The target is an ArsC family transcriptional regulator from Robiginitomaculaceae.

Target sequence: MQFYGLKTCDTCRKAQKELRGAGREFAVIDVRADGVSTEKLQIWAGKTGWNTLLNTRSTSWRNLDATDKDQMDEARAIKLMTKNPTLIKRPVIELGAVLLVGWNPQTKQALGL

Starting antibody Fv, with each chain numbered sequentially: VH: EVQLVESGGGLVQPGGSLRLSCAASGFTISDVDMSWVRQAPGKGLEWVSVIDLDGYTDYADSVKGRFTISRHNSKNTLYLQMNSLRAEDTAVYYCARDEGYLDVWGQGTTVTVSS VL: DIVMTQSPSFLSASVGDRVTITCRASQGVFNDLAWYQQKPGKAPKLLIYAANTLQSGVPSRFSGSGSGTEFTLTISSLQPEDFATYYCQQSWGSLRLTFGQGTKLEIK

Co-folded model of the target and the binder:
């Protein structure tokens, strides 16, 4: 199980604590420090859709120039998330072939929590 | 079960103040975004305010500067402080869990602003 | 803010009818569109999110379609309990939400 998040993200720290409390083992990947490749983001977008991954409710989105946000499509969204990993919704959890986005009731149910 | 319960509504004169509470159970409010939505008598839904999981807040232009959204994480409770109330603020106020869509709603609390 | 316009504002229909309600956005919102049902004196209830994803516990006669600027809620065979007011809502690009003005669905 691969856990993608940020060290400074309170939700990510709570999620990791809950997973460890349930006896789950996982690798932790910091999306800013370690990066997420364009190739991986393309795979993720194929599974969930690019707008599911893109955090347009974040400070990073608010701080983008208006021209960077105009005429959004999959290619542009992946480019933005590659360059600005904090635009990726957190956490992203790879569980085999299954991709879980966010720390919500649906994610917790899929993990047996 | 997941539940939201609003309280603190009532009758208030124009220029007055009122604080609404929204008690959450079955989930942790600091893990999600939370919104207030209001509905004036016989009218549609109007988004009022949001607090995101990081504590960033935003407001509808009609209430900005008069209303303040906040939360108390250890009480698992959301608040809306309403100051300088006007007749047009008369509505049922709902709190809601916000994922970009509002998947859990309270039952609402009624605020009436009249002289 | 992104303006959401529903049509029709009022609809009269019979049990068993196929009903279609449309929602138009003033600019593209991709699939960040939700539909709600509200009965008199009750809180709204989420029906559909992400334009076409049915919320858990919502009957399969409800469906959503569309993307970008134009969206449709369809009820394939109207039931007595479906007489209510319906709202669309967008959430693209910020924390700010906007709702359509509502569509009241009544018994013919």
């Amino acid at each position: 199980m691969q856990f993608y998040g940020l060290k400074t993200c309170d939700t990510c720290r709570k999620a990791q604590k809950e997973l460890r409390g349930a006896g789950r083992e996982f690798a932790v990947i910091d999306v800013r420090a370690d990066g997420v490749s364009t190739e991986k983001l393309q795979i993720w977008a194929g599974k969930t859709g690019w707008n599911t991954l893109l955090n347009t409710r974040s400070t990073s989105w608010r701080n983008l120039d208006a021209t960077d946000k105009d005429q959004m499509d999959e290619a542009r969204a992946i480019k933005l998330m590659t360059k600005n990993p904090t635009l990726i919704k957190r956490p992203v959890i790879e569980l085999g072939a299954v991709l879980l986005v966010g720390w919500n009731p649906q994610t917790k149910q899929a993990l047996g929590l | 079960e997941v539940q939201l319960v609003e309280s603190g509504g009532g009758l208030v004169q124009p220029g007055g103040s009122l604080r609404l509470s929204c008690a959450a159970s079955g989930f942790t409010i600091s893990d999600v975004d939370m919104s207030w939505v209001r509905q004036a008598p016989g009218k549609g839904l109007e988004w009022v305010s949001v607090i995101d999981l990081d504590g960033y807040t935003d407001y509808a232009d009609s209430v900005k500067g008069r209303f303040t959204i906040s939360r108390h994480n250890s009480k698992n409770t959301l608040y809306l402080q309403m100051n300088s109330l006007r007749a047009e603020d008369t509505a049922v106020y709902y709190c809601a869990r916000d994922e970009g869509y509002l998947d859990v709603w309270g039952q609402g609390t009624t605020v009436t602003v009249s002289s | 803010d992104i303006v959401m316009t529903q049509s029709p504002s009022f609809l009269s229909a019979s049990v068993g009818d196929r009903v279609t309600i449309t929602c138009r956005a003033s600019q593209g919102v991709f699939n960040d569109l939700a539909w709600y049902q509200q009965k008199p004196g009750k809180a709204p209830k989420l029906l559909i999110y992400a334009a076409n994803t049915l919320q858990s516990g919502v009957p399969s006669r409800f469906s959503g379609s569309g993307s970008g600027t134009e969206f449709t809620l369809t009820i394939s065979s109207l039931q007595p309990e479906d007489f209510a007011t319906y709202y669309c809502q967008q959430s693209w690009g910020s924390l700010r939400l906007t709702f359509g003005q509502g569509t009241k669905l009544e018994i013919k």

All structures and outcomes here are computed predictions, and none has been tested in the laboratory.

## Mutant 1

Q: What happens with tyrosine in place of light Trp92, in CDR-L3?

A: The calculation strongly disfavors it, and the starting design stays. Light Trp92 lies against target Trp50, Thr56, Trp61 and Met72, whereas the mutant cannot be placed on the target with confidence. A single ring probably covers too little of this largely hydrophobic patch.

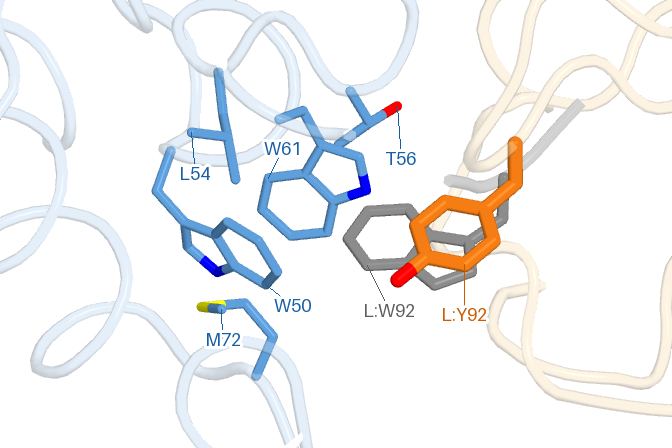
Tyrosine in place of light Trp92 near target Trp50, Thr56, Trp61 and Met72, with the old side chain gray, the new one orange and target residues blue. The close-ups each come from a single predicted structure, whose polar contacts are dashed; the text follows the consensus of the predictions, so the two can differ.

## Mutant 2

Q: How does the design fare with asparagine in place of heavy Asp33 (CDR-H1) and tyrosine in place of heavy Glu99 (CDR-H3)?

A: It outperforms the start in silico, and both substitutions carry forward. Heavy Asp33 forms a salt bridge with target Arg57, which asparagine only grazes. Heavy Glu99 has no stable contact, but tyrosine rests against target Asn104 and Pro105. Hydrogen bonds also appear from heavy Tyr101 to target Gln106, and from the backbone of light Ser94 and Leu95 to target Arg57. These gains may outweigh the lost salt bridge, though neither substitution can be credited alone.

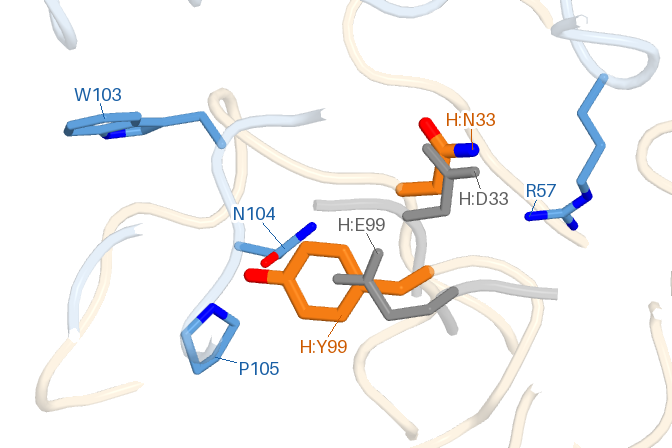
Asparagine in place of heavy Asp33 and tyrosine in place of heavy Glu99, with target Arg57, Trp103, Asn104 and Pro105.

## Mutant 3

Q: What is the effect of leucine in place of light Phe30, in CDR-L1?

A: This mutant underperforms by a wide margin in silico and is dropped. Light Phe30 contacts target Trp50 and Met72, while leucine keeps only Trp50. Light Trp92 also loses its packing against both of those target residues, suggesting that the phenylalanine ring helps seat the tryptophan.

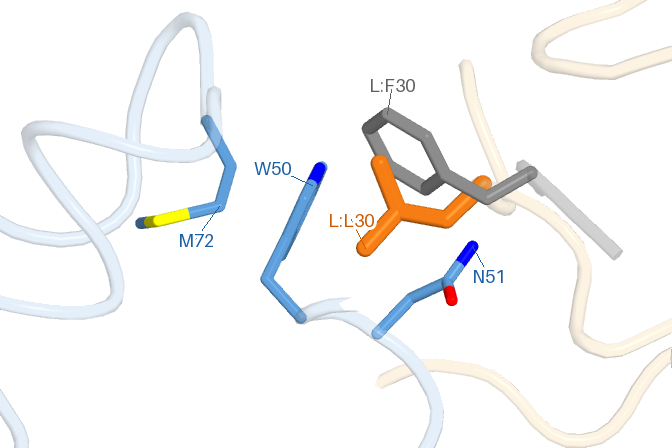
Leucine in place of light Phe30, with target Trp50, Asn51 and Met72.

## Mutant 4

Q: What about threonine in place of light Trp92?

A: It is heavily disfavored by the calculation, so tryptophan stays. No reliable binding pose is predicted. A short, polar side chain presumably cannot span target Trp50, Thr56, Trp61 and Met72 as the broad indole ring does, which fits the result for tyrosine.

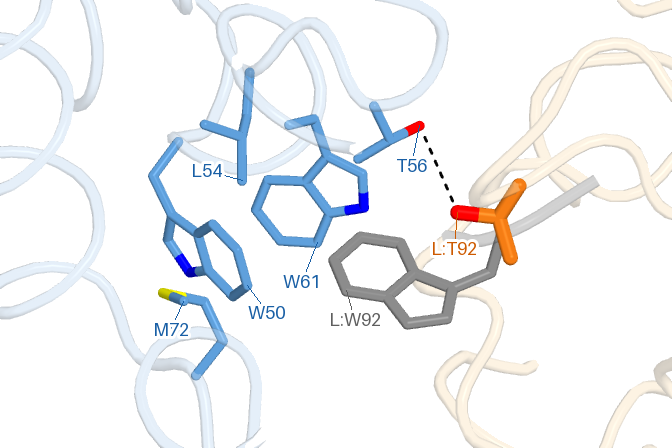
Threonine in place of light Trp92, with target Trp50, Thr56, Trp61 and Met72.

## Mutant 5

Q: How does tryptophan in place of light Ser91, in CDR-L3, compare?

A: It comes out about level in silico with the best design so far, and serine is kept. Light Ser91 just brushes target Thr56 and Arg57, and tryptophan brushes only Arg57. The extra bulk seems to be accommodated without finding useful packing.

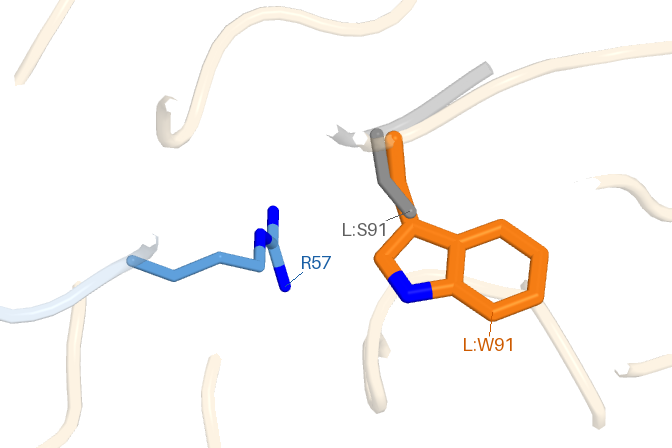
Tryptophan in place of light Ser91, with target Arg57.

## Mutant 6

Q: What follows from aspartate in place of light Ser91 together with asparagine in place of light Leu97, both in CDR-L3?

A: The pair underperforms severely in silico, and neither is retained. Both original residues make only glancing contact with target Arg57, yet the mutant's placement becomes uncertain. Aspartate might seem a natural partner for arginine, but burying charged or polar groups could disturb the loop. The effects of the two substitutions cannot be separated.

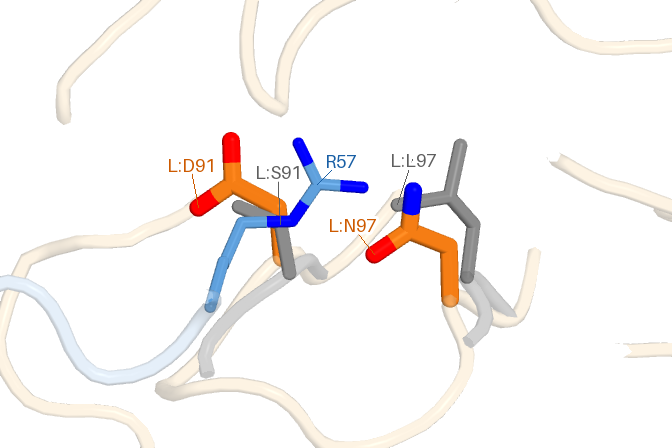
Aspartate in place of light Ser91 and asparagine in place of light Leu97, laid onto the earlier design's pose beside target Arg57.

## Mutant 7

Q: What does asparagine in place of heavy Asp98, in CDR-H3, do?

A: The calculation disfavors it sharply, and aspartate remains. Heavy Asp98 forms a salt bridge with Arg57, on a target loop, and the mutant has no dependable pose. Asparagine is similar in size but neutral, so the negative charge is probably what matters.

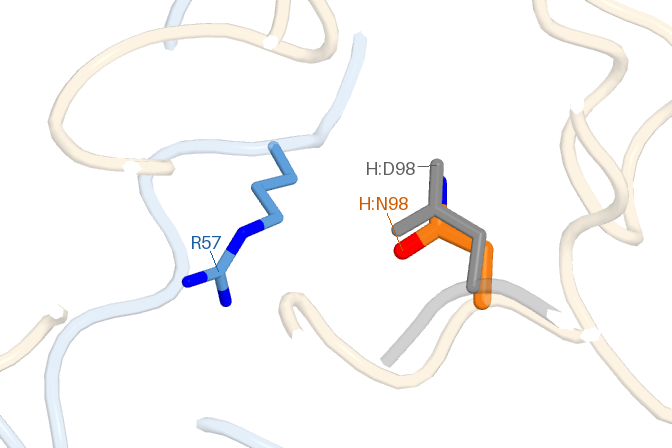
Asparagine in place of heavy Asp98, with target Arg57.

## Mutant 8

Q: How does threonine in place of heavy Leu53, in CDR-H2, fare?

A: It is favored by the calculation and becomes the best design so far. Heavy Leu53 only skims target Thr11, and threonine makes no consistent contact, so the contacts do not explain the gain. A smaller, more polar residue may simply suit the rim of the interface.

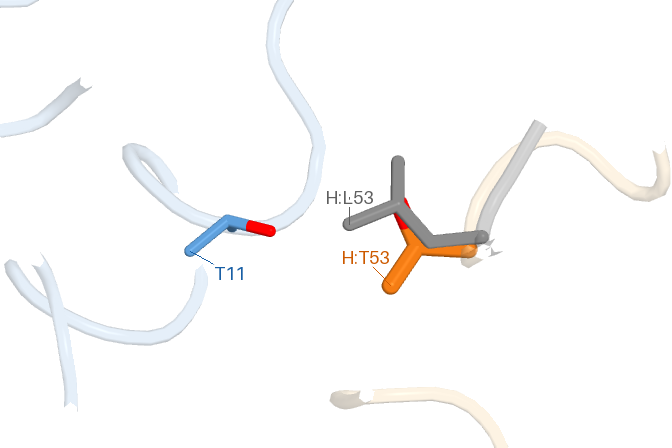
Threonine in place of heavy Leu53, with target Thr11.

## Mutant 9

Q: What results from glutamate in place of heavy Tyr99 (CDR-H3) plus proline in place of light Gly93 (CDR-L3)?

A: In silico this mutant underperforms greatly, and both substitutions are discarded. Heavy Tyr99 packs against target Asn104 and Pro105, and the backbone of light Gly93 hydrogen-bonds to target Thr56 and Trp61. The mutant yields no trustworthy pose. Proline restricts the backbone and lacks an amide hydrogen, while glutamate removes the ring, so either or both could be responsible.

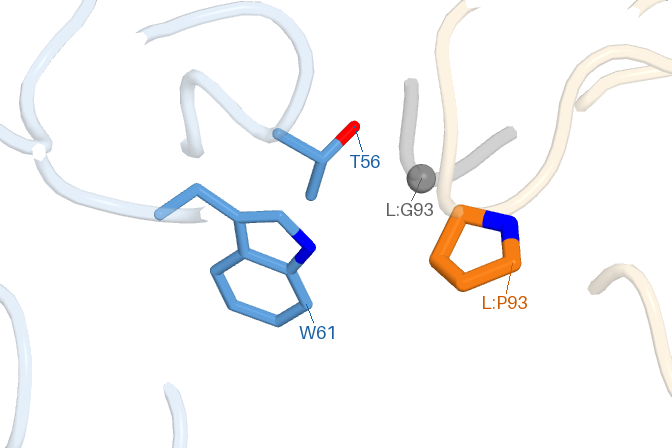
Proline in place of light Gly93, with target Thr56 and Trp61.

## Mutant 10

Q: What happens with lysine in place of light Leu95, in CDR-L3?

A: Lysine is strongly disfavored by the calculation and is not kept. Light Leu95 lies against target Arg57 and hydrogen-bonds to it through the backbone. With lysine, no convincing complex is predicted, plausibly because its positive charge is repelled by the arginine.

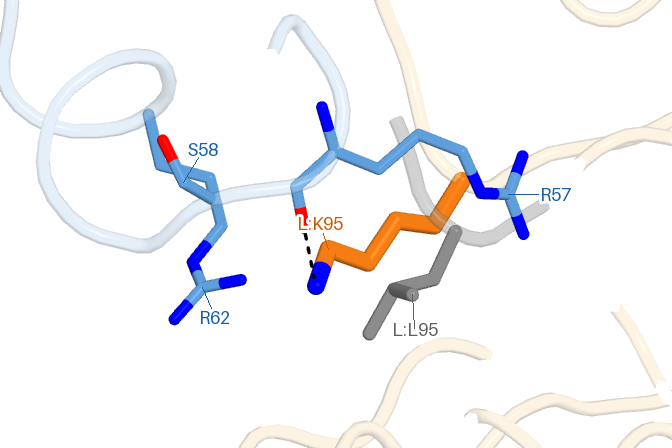
Lysine in place of light Leu95, with target Arg57, Ser58 and Arg62.

## Mutant 11

Q: And with alanine in place of light Leu95?

A: It underperforms in silico, though less drastically than lysine, so leucine stays. Alanine preserves the backbone hydrogen bond to target Arg57 but loses the packing against it. A new salt bridge between heavy Asp52 and target Arg62 does not make up the difference. Leucine's nonpolar bulk therefore appears useful in itself.

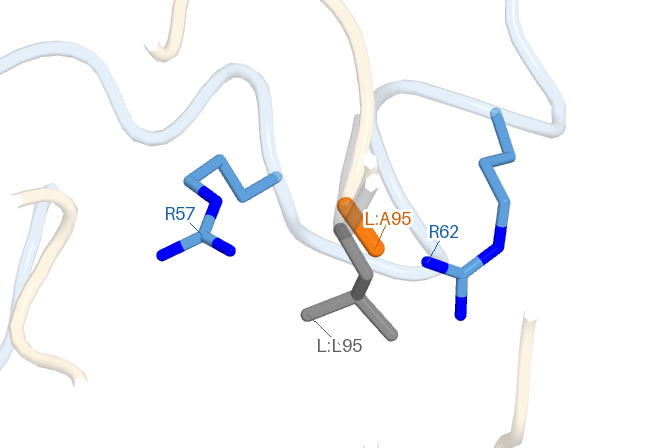
Alanine in place of light Leu95, with target Arg57 and Arg62.

## Mutant 12

Q: What is the outcome of phenylalanine in place of light Leu97, in CDR-L3?

A: The calculation disfavors it by a large margin, and leucine is retained. Both residues make only marginal contact with target Arg57, so the contacts leave the drop unexplained. This position typically lies near the junction of the heavy and light chains, where a rigid ring might disturb the fit.

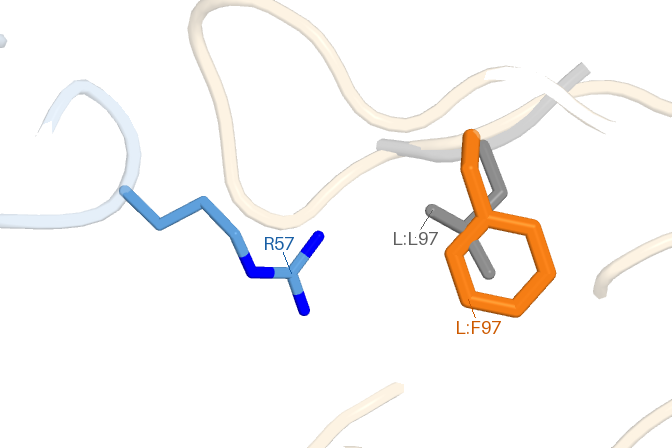
Phenylalanine in place of light Leu97, with target Arg57.

## Mutant 13

Q: How does the design respond to isoleucine in place of heavy Asp31, in CDR-H1?

A: The mutant outperforms the best design so far in silico and replaces it. Heavy Asp31 packs against target Lys14 and forms a salt bridge with it. Isoleucine gives up that bridge but nestles against Asp10, Thr11 and Lys14 on a target helix, adding a backbone hydrogen bond to Thr11. Broader packing seems worth more than this charge pair, and removing a negative charge near target Asp10 may also help.

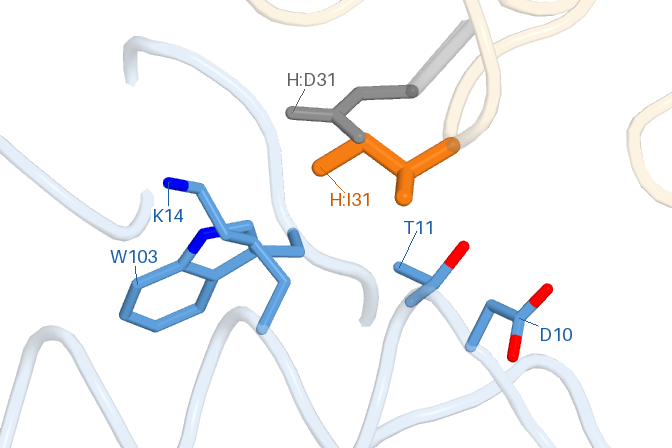
Isoleucine in place of heavy Asp31, with target Asp10, Thr11, Lys14 and Trp103.

## Mutant 14

Q: What comes of threonine in place of light Ser91?

A: It is disfavored by the calculation, and serine stays. Threonine gains a hydrogen bond to target Arg57, where serine only brushes Thr56 and Arg57, so the contacts do not account for the result. Size alone is an unlikely cause, since tryptophan is tolerated here. Branching close to the backbone might strain the loop.

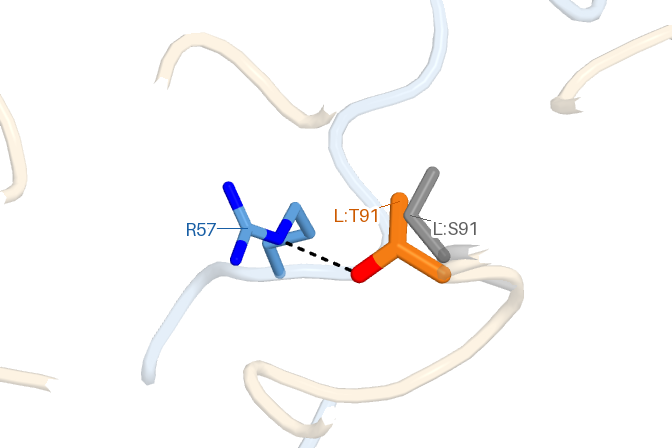
Threonine in place of light Ser91, with target Arg57.

## Mutant 15

Q: How does valine in place of heavy Ile31 compare?

A: The calculation finds little to choose between them, and isoleucine is kept. Valine preserves the packing against target Asp10, Thr11 and Lys14 and the backbone hydrogen bond to Thr11. A branched, nonpolar side chain appears sufficient, with isoleucine's extra carbon adding little.

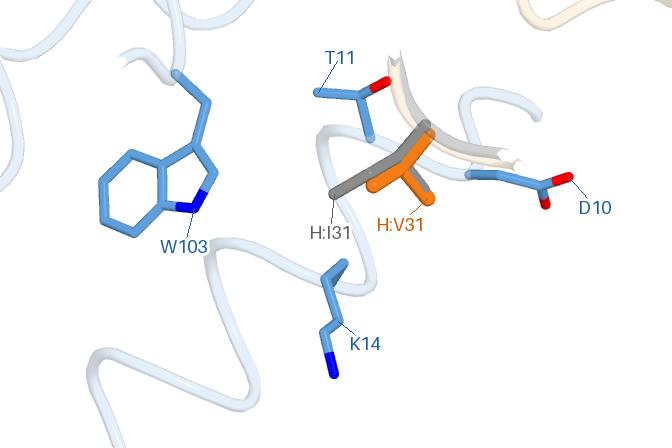
Valine in place of heavy Ile31, with target Asp10, Thr11, Lys14 and Trp103.

## Mutant 16

Q: What is the effect of alanine in place of heavy Asp98?

A: It underperforms markedly in silico and is set aside. The salt bridge from this position to target Arg57 disappears, and alanine has no lasting target contact. The arginine instead pairs with light Asp32 and hydrogen-bonds to the backbone of light Ser91, losing its bonds to the backbone of light Ser94 and Leu95. Light Trp92 also slips off target Met72. Together with the asparagine result, this suggests that heavy Asp98 holds the arginine where CDR-L3 can best engage it.

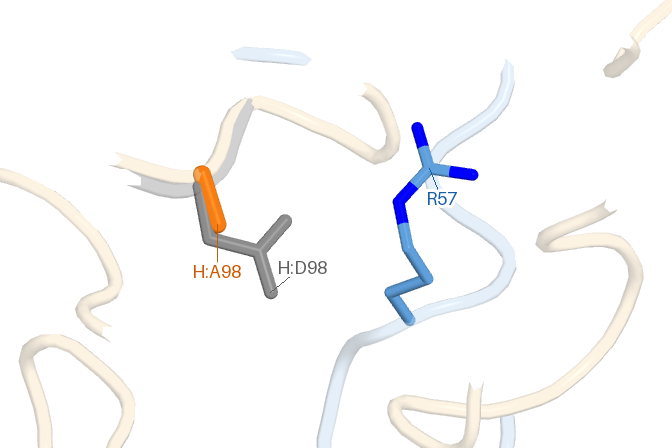
Alanine in place of heavy Asp98, with target Arg57.

## What the predictions favor

The best design overall is mutant 13, which far outperforms the start in silico and has a confidently predicted interface. It carries isoleucine in place of Asp31, asparagine in place of Asp33, threonine in place of Leu53 and tyrosine in place of Glu99, all on the heavy chain.

Final sequence: VH: EVQLVESGGGLVQPGGSLRLSCAASGFTISIVNMSWVRQAPGKGLEWVSVIDTDGYTDYADSVKGRFTISRHNSKNTLYLQMNSLRAEDTAVYYCARDYGYLDVWGQGTTVTVSS VL: DIVMTQSPSFLSASVGDRVTITCRASQGVFNDLAWYQQKPGKAPKLLIYAANTLQSGVPSRFSGSGSGTEFTLTISSLQPEDFATYYCQQSWGSLRLTFGQGTKLEIK

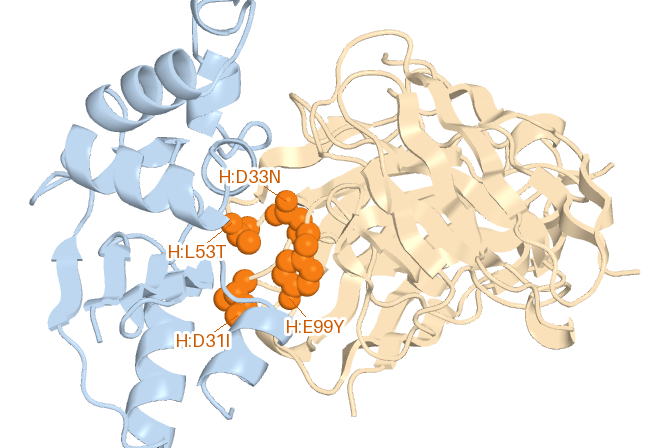
The whole final complex, with the target pale blue, the binder pale orange and the side chains that differ from the start as orange spheres.

The predictions favor large aromatic residues against target Trp50 and Met72: phenylalanine at light 30, and tryptophan at light 92, which also reaches target Thr56 and Trp61. For target Arg57, they favor a negative charge at heavy 98 and leucine's nonpolar bulk at light 95. The backbone of light 93 to 95 supplies hydrogen bonds across target Thr56, Arg57 and Trp61.

Elsewhere, isoleucine or valine at heavy 31 suits the target helix bearing Asp10, Thr11 and Lys14, and threonine is preferred over leucine at heavy 53. Heavy Tyr99 covers target Asn104 and Pro105, although its benefit is seen only together with heavy Asn33. Heavy Tyr56 against target Arg62, and heavy Tyr101 and light Tyr49 bonding to target Gln106, complete the modelled interface but are never varied.

The predictions argue against shrinking light Phe30, Trp92 or Leu95, neutralizing heavy Asp98, or placing a positive charge at light 95. They also discourage threonine at light 91 and phenylalanine at light 97. Proline at light 93, aspartate at light 91 and asparagine at light 97 are suspect, though each appears only in a double mutant.